Client: What is the target, and where does the binder sit?

Consultant: It is bacterial holo-[acyl-carrier-protein] synthase, which attaches the phosphopantetheine arm to acyl carrier protein. The site spans helices, a short piece of strand and a tryptophan-bearing loop.

Client: Here is the target sequence: MTDKHQPLKPGNVVAHGLDVVDMADFTRLMNEQADDFLDRYFTRGELTTADEGGNRIERLASRFAIKEAVLKALGTGWGDGIAFTDVEVVSQRTGAPTVVLHRRLVAIADEQGIVRWLVSASHTTMVAMASVIALAS

The starting nanobody, numbered sequentially rather than by an antibody scheme, is: QVQLVESGGGLVQAGGSLRLSCAASGITNSILIMGWYRQAPGKERELVAGIYTYLSKTYYADSVKGRFTISRDNAKNTVYLQMNSLKPEDTAVYYCAADVNMNFPPDYWGQGTQVTVSS

Modelled complex:
Amino acid sequence: MTDKHQPLKPGNVVAHGLDVVDMADFTRLMNEQADDFLDRYFTRGELTTADEGGNRIERLASRFAIKEAVLKALGTGWGDGIAFTDVEVVSQRTGAPTVVLHRRLVAIADEQGIVRWLVSASHTTMVAMASVIALAS
Amino acid sequence: QVQLVESGGGLVQAGGSLRLSCAASGITNSILIMGWYRQAPGKERELVAGIYTYLSKTYYADSVKGRFTISRDNAKNTVYLQMNSLKPEDTAVYYCAADVNMNFPPDYWGQGTQVTVSS
Repeated sequence: MTDKHQPLKPGNVVAHGLDVVDMADFTRLMNEQADDFLDRYFTRGELTTADEGGNRIERLASRFAIKEAVLKALGTGWGDGIAFTDVEVVSQRTGAPTVVLHRRLVAIADEQGIVRWLVSASHTTMVAMASVIALAS
Repeated sequence: QVQLVESGGGLVQAGGSLRLSCAASGITNSILIMGWYRQAPGKERELVAGIYTYLSKTYYADSVKGRFTISRDNAKNTVYLQMNSLKPEDTAVYYCAADVNMNFPPDYWGQGTQVTVSS
């Protein structure tokens, strides 16, 4: 069938990921875990940045959601050779988040042609949410 | 140290259902994620579903989404995998796994339980 409708494609969108985190659950996690458990979820840079501003729990929940959304967009899930800290959320000069990938995730993103990420996150008292878009050049 | 014991596998016809259970014992407060992997003959092991032990969050492989449901009994450190609308391609050994460091593959594994779906 060569007559299927072919709409204009986005020139550089490769993938999308979305994640939602329950704030009551996340607050309980933050209150009940020793600080050394947090290193399993977050890089030291992420923890340091969260300590420098207000709303530490909300900021970390948003970063957790971003990490999950990126892994969903890459399609790797919890695959061999991947750590949750291989997705690192960093703040741009504007305060807006972006991501840096590490280790095997660099190769995985390169294989998919991904060169850039758009990241948006927001929260209420009930949920933190993140949306990410992976872009080619 | 963590020990994982699976149960609930068996033979079922296509379209049928099974429920797998995995009970964790030992130093279970160190577990951050519990989940199910499967391995069919001649294929690599793949993650099927996972659940955070401290959060109300789950993960499903695309191939099982909408058909399988993972759940956890908080009091018993037991996770369940409800498998509905089973297909022959779901035939595999299913392994329970537990992770303590958010660095994969998981640290602890059960011995596996066979699920066979006949056409």

Consultant: All structures and effects here come from comparing computed models, and none is measured. Each variant is judged against the template, the best design so far.

Client: What about Met102Trp/Phe104Leu, in CDR3?

Consultant: Met102 lies against target Arg40, Tyr41 and Phe84. Phe104 rests on target Trp78, and its backbone hydrogen-bonds to Gly81 and Ile82. The variant is expected to be a much weaker binder. The tryptophan shifts to target Trp78 and Phe84, while the leucine only grazes the loop. Either replacement could be responsible.

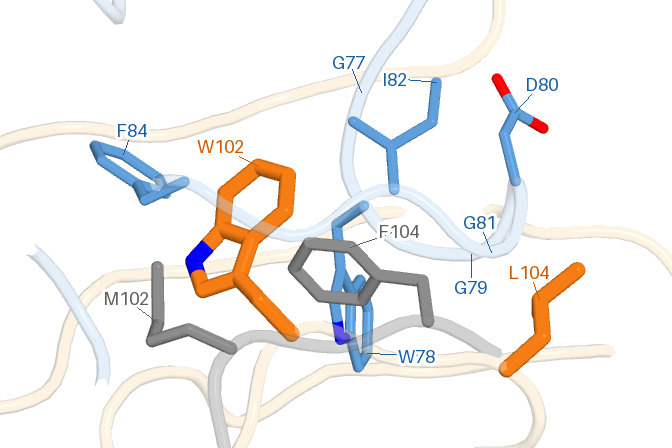
Met102Trp/Phe104Leu near target Trp78 and Phe84, with old side chains gray, new ones orange and target residues blue. Here and below, any dashes link polar atoms that lie close in one sampled model; the text goes by what most predictions agree on, which may be fewer bonds.

Client: And Ser56Lys/Phe104Ser?

Consultant: Ser56, in CDR2, hydrogen-bonds to target Asp25, and Phe104 sits on target Trp78. Predicted binding falls sharply. Lys56 forms a salt bridge with that aspartate, but Ser104 finds no stable contact and its CDR3 neighbors lose some of theirs, suggesting a loosened loop.

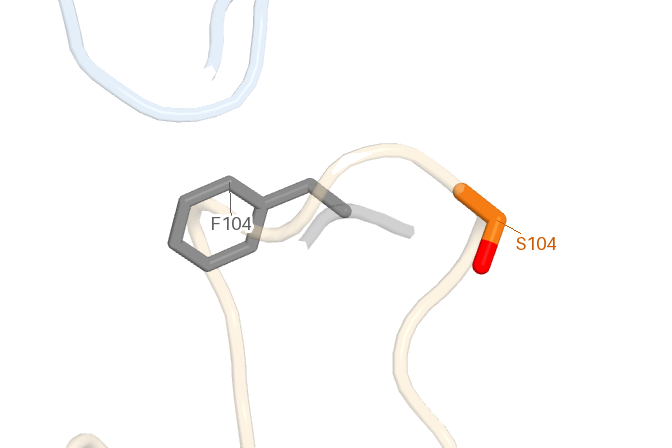
Phe104Ser, with the old binder overlaid on the new pose and no target residue near enough to draw.

Client: How does Lys57Gln/Phe104Arg fare?

Consultant: Besides Phe104 on the tryptophan loop, this changes CDR2's Lys57, which pairs with target Asp19, hydrogen-bonds to the Val20 backbone and touches Phe64 and Glu68. A far weaker binder is expected. No reliable pose emerges, so the lost charge and lost ring cannot be weighed separately.

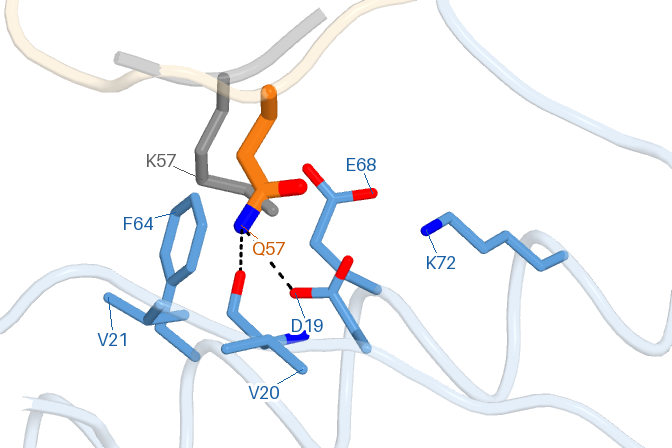
Lys57Gln near target Asp19, Val20, Phe64 and Glu68.

Client: What does Asn103Ser do?

Consultant: Asn103, in CDR3, leans on target Ala83. Predicted binding is about the same. Serine keeps that contact, so the amide seems dispensable.

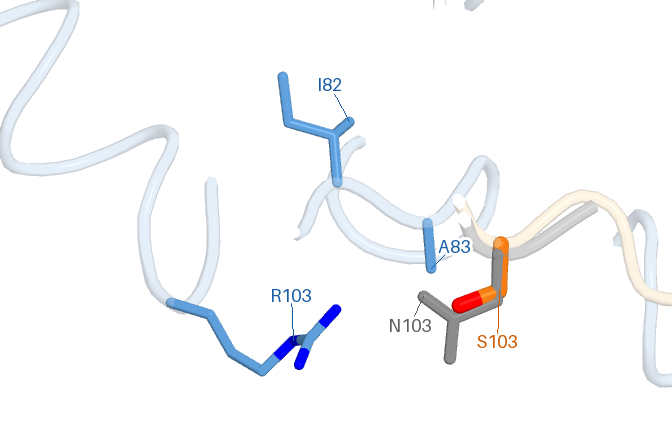
Asn103Ser beside target Ile82, Ala83 and Arg103.

Client: And Ile51Val?

Consultant: This CDR2 residue only brushes target Trp78. The variant is expected to be a comparable binder. Valine is just as peripheral, which probably explains why one carbon fewer matters little.

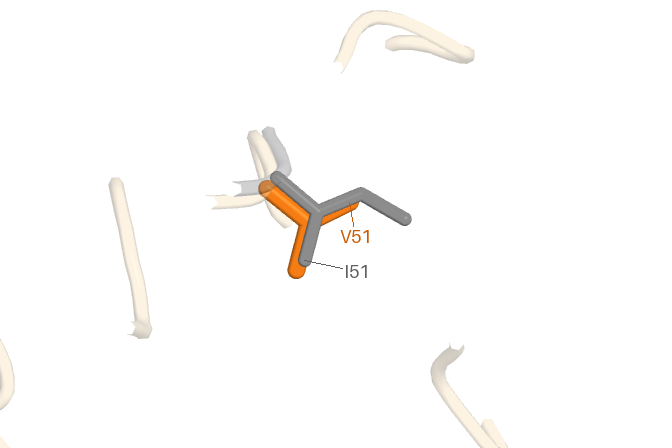
Ile51Val, with no target residue close enough to draw.

Client: What happens with Asn101His/Phe104Gln?

Consultant: In CDR3, Asn101 hardly reaches target Arg40, while Phe104 lies on target Trp78. The prediction is a much weaker binder. His101 stays marginal, Gln104 has no lasting contact, and binder Met102 loses its backbone bond to target Phe84. The missing ring is the likelier cause, though this pair cannot establish that.

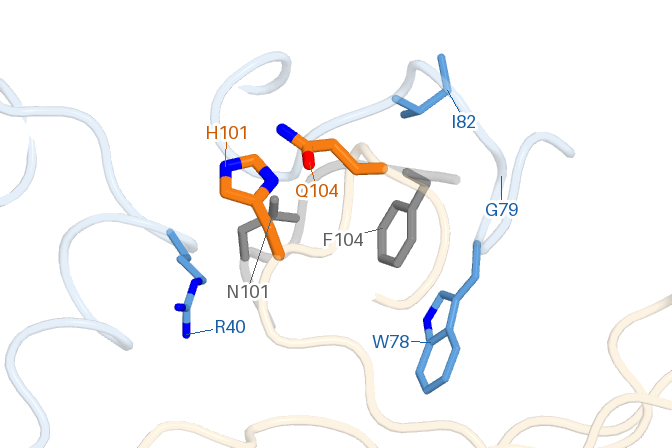
Asn101His/Phe104Gln near target Arg40, Trp78, Gly79 and Ile82.

Client: How about Tyr59Ala?

Consultant: Tyr59, in CDR2, covers target Gly77 and Trp78. Expected binding hardly changes. Alanine still touches the tryptophan, so this ring apparently adds little in this template.

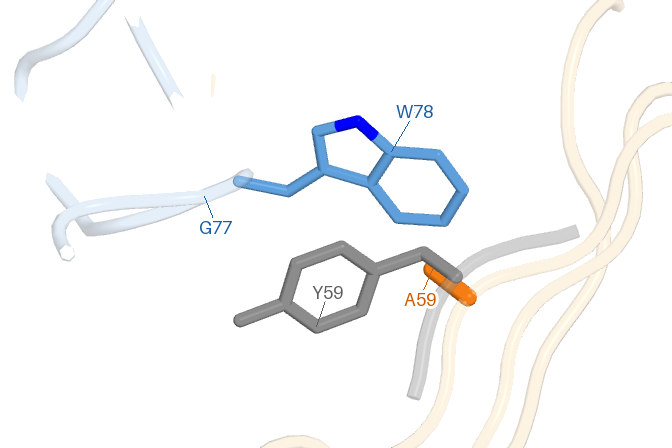
Tyr59Ala beside target Gly77 and Trp78.

Client: And Ile33Tyr/Lys57Ile?

Consultant: Ile33, in CDR1, touches target Trp78, and Lys57 makes the salt bridge to target Asp19. This is expected to be a far weaker binder, and its placement is uncertain. Crowding at the tryptophan or loss of the charge could each explain it.

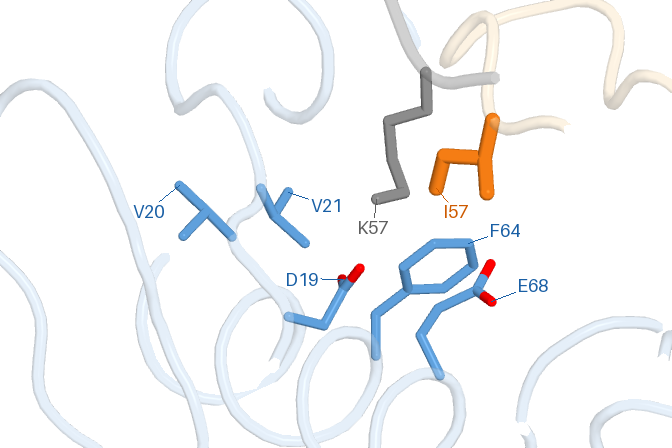
Lys57Ile near target Asp19, Val20, Phe64 and Glu68.

Client: What about Tyr52Asp?

Consultant: This CDR2 tyrosine nestles against target Phe64, Glu68 and Trp78, and hydrogen-bonds to the glutamate. Predicted binding drops steeply. There is no dependable pose, but aspartate plausibly costs aromatic packing while putting a negative charge beside another.

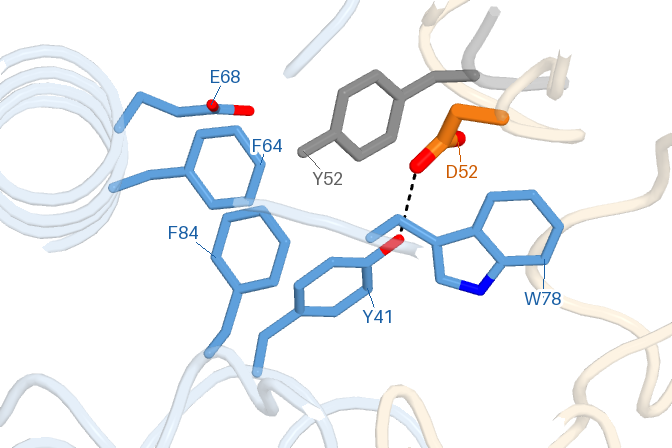
Tyr52Asp near target Phe64, Glu68 and Trp78.

Client: How does Leu32Phe compare?

Consultant: Leu32, in CDR1, meets target Arg40 and Tyr41. The variant is expected to be a stronger binder and becomes the template. Phenylalanine instead lies along target Leu29, Gln33, Asp36 and Phe37, where its broader face probably covers the helical surface better. Binder Ile33 and Phe104 also gain contact with target Phe84.

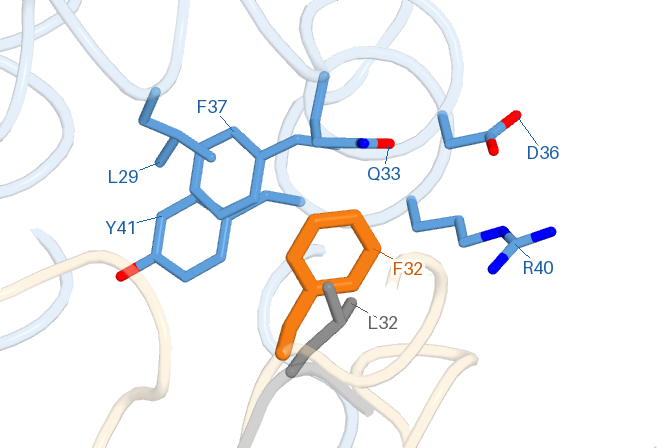
Leu32Phe among target Leu29, Gln33, Asp36, Phe37, Arg40 and Tyr41.

Client: And Tyr54Met/Phe104His?

Consultant: Tyr54, in CDR2, touches target Leu29 and hydrogen-bonds to Gln33 and, through its backbone, Arg28. Phe104 now contacts target Trp78, Gly79 and Phe84. A much weaker binder is predicted. Methionine keeps most of the tyrosine's contacts, but histidine merely skims target Gly79, suggesting that a smaller, polar ring is a poor substitute. Neither effect is isolated.

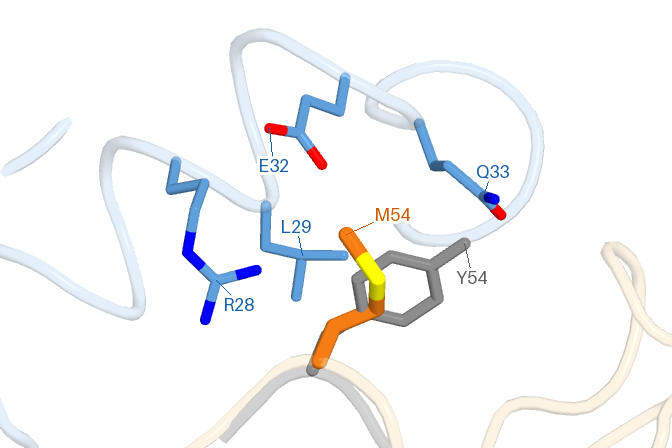
Tyr54Met beside target Arg28, Leu29, Glu32 and Gln33.

Client: What does Leu55Phe/Asn103Ala do?

Consultant: Leu55, in CDR2, sits against target Asp25, Leu29 and Phe64, and Asn103 against target Ala83. Together they are expected to give a stronger binder, and both enter the template. Phe55 adds target Phe26 and Ala103 keeps its contact, although binder Ser56 loses its bonds to target Asp25. Better filling of a hydrophobic patch is plausible, but the credit belongs to the pair.

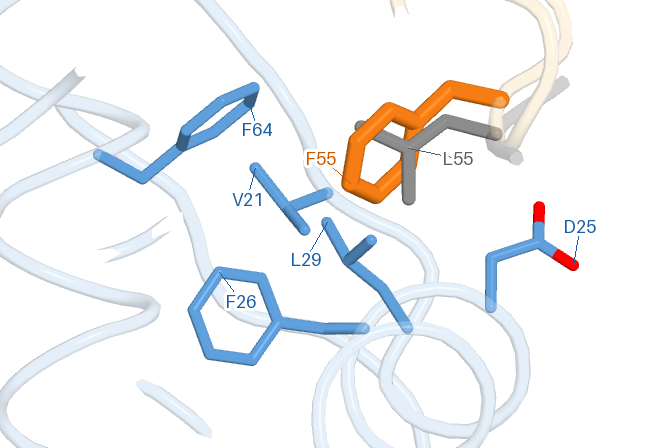
Leu55Phe among target Val21, Asp25, Phe26, Leu29 and Phe64.

Client: How about Ser30Lys?

Consultant: Ser30, in CDR1, hydrogen-bonds to target Asp36. Predicted binding is essentially unchanged. Lysine makes a salt bridge there, perhaps just trading one polar contact for another of similar worth.

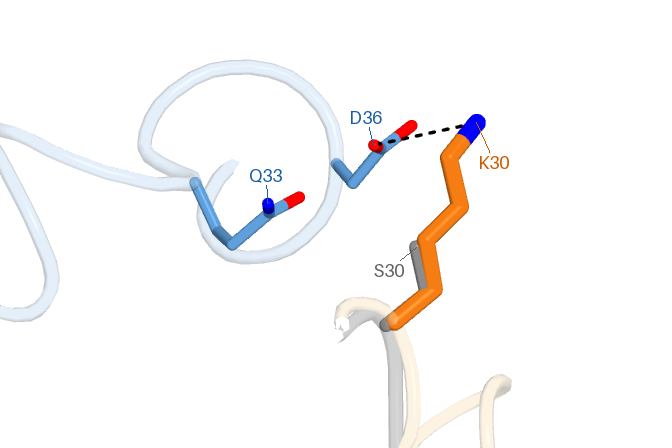
Ser30Lys near target Gln33 and Asp36.

Client: And Phe104Leu alone?

Consultant: The ring contacts target Trp78 and Phe84, with backbone bonds to Gly81 and Ile82. The variant is expected to be a weaker binder. Leucine holds no consistent contact, so hydrophobicity alone seems insufficient. A large, flat, nonpolar ring probably seats this loop, which fits every replacement at this position.

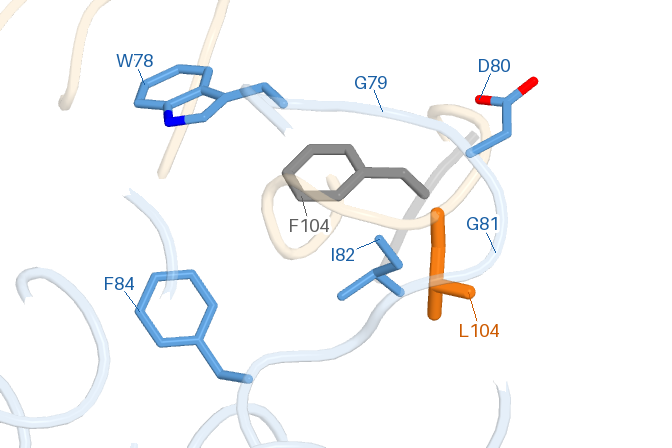
Phe104Leu near target Trp78, Gly79, Ile82 and Phe84.

Client: What about Tyr54Lys?

Consultant: Tyr54 now spreads across target Arg28, Leu29, Glu32 and Gln33, hydrogen-bonding to Arg28 and Glu32. The models point to a weaker binder. Lysine touches target Leu29 and bonds to Gln33, but forms no salt bridge with Glu32. Its narrow chain probably covers this surface less well.

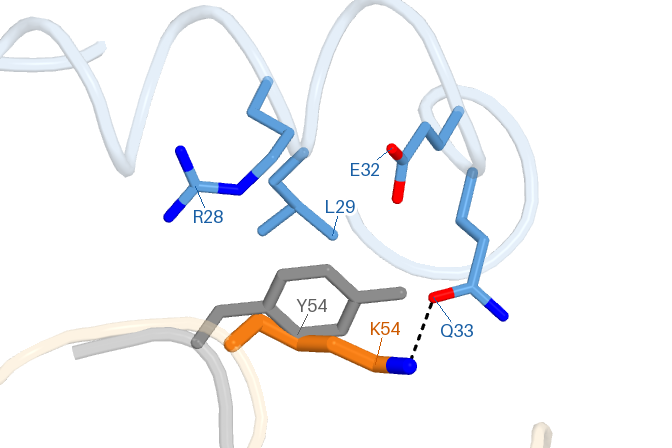
Tyr54Lys beside target Arg28, Leu29, Glu32 and Gln33.

Client: And Phe32Tyr/Gly50Arg?

Consultant: Phe32 lies on target Leu29, Gln33, Asp36 and Phe37, while CDR2's Gly50 scarcely meets target Trp78. Predicted binding weakens. Tyr32 gains a hydrogen bond to target Asp36, and Arg50 presses on Trp78, which loses contact with binder Ile33 and Tyr52. Arginine may displace useful packing, though the new hydroxyl could also contribute.

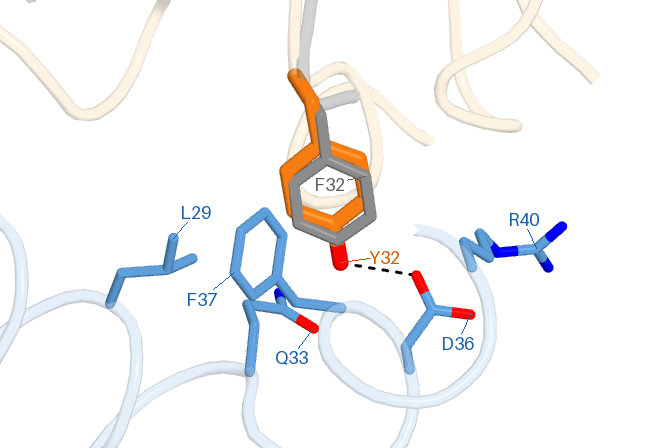
Phe32Tyr near target Leu29, Gln33, Asp36 and Phe37.

Client: How does Pro105Thr fare?

Consultant: Pro105, in CDR3, rests on target Asp80. The variant is expected to be a stronger binder and becomes the template. Threonine only skirts target Trp78 and Gly79, so its own contacts do not explain the gain. However, binder framework residue Tyr37 now meets that tryptophan and hydrogen-bonds to the Gly79 backbone. Removing proline's constraint may let CDR3 settle differently.

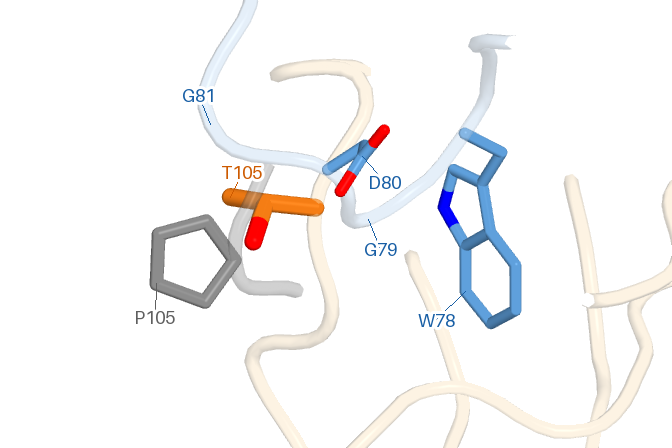
Pro105Thr near target Trp78, Gly79, Asp80 and Gly81.

Client: Which design is best overall?

Consultant: The one carrying Leu32Phe/Leu55Phe/Asn103Ala/Pro105Thr. It is expected to be a much stronger binder than the start, and its interface is modelled with confidence.

Its sequence is: QVQLVESGGGLVQAGGSLRLSCAASGITNSIFIMGWYRQAPGKERELVAGIYTYFSKTYYADSVKGRFTISRDNAKNTVYLQMNSLKPEDTAVYYCAADVNMAFTPDYWGQGTQVTVSS

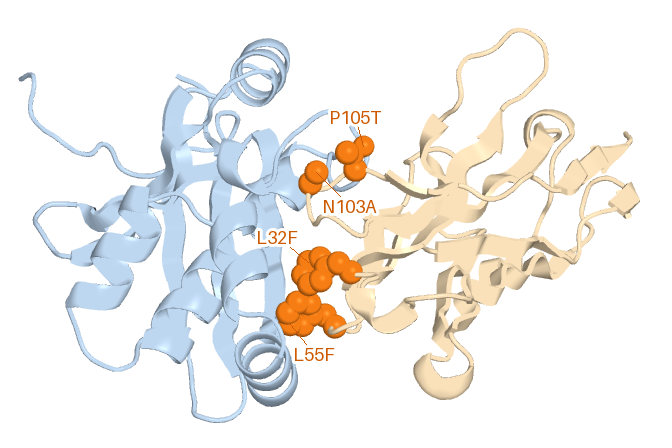
The final complex, with the target pale blue, the binder pale orange and side chains that differ from the start as orange spheres.

Client: So what does this target want from a binder?

Consultant: The predictions favor aromatic packing around its Trp78 loop and along its helices. Binder position 104 prefers phenylalanine, which ends up among target Tyr41, Leu71, Trp78, Ile82 and Phe84. Binder Tyr52 suits target Phe64 and Glu68, and Tyr54 covers target Arg28, Leu29, Glu32 and Gln33. Phenylalanine is favored at binder position 32, against target Leu29, Phe37 and Tyr41, and probably at 55, beside target Phe26 and Phe64. Threonine is preferred to proline at 105. Binder Lys57 looks worth keeping opposite target Asp19, although it is never replaced alone.

Binder positions 30, 51, 59 and 103 tolerate the replacements tried. The predictions argue against smaller or polar residues at 104, aspartate at 52, lysine at 54 and, less certainly, added bulk at 33 or 50, where it may crowd target Trp78.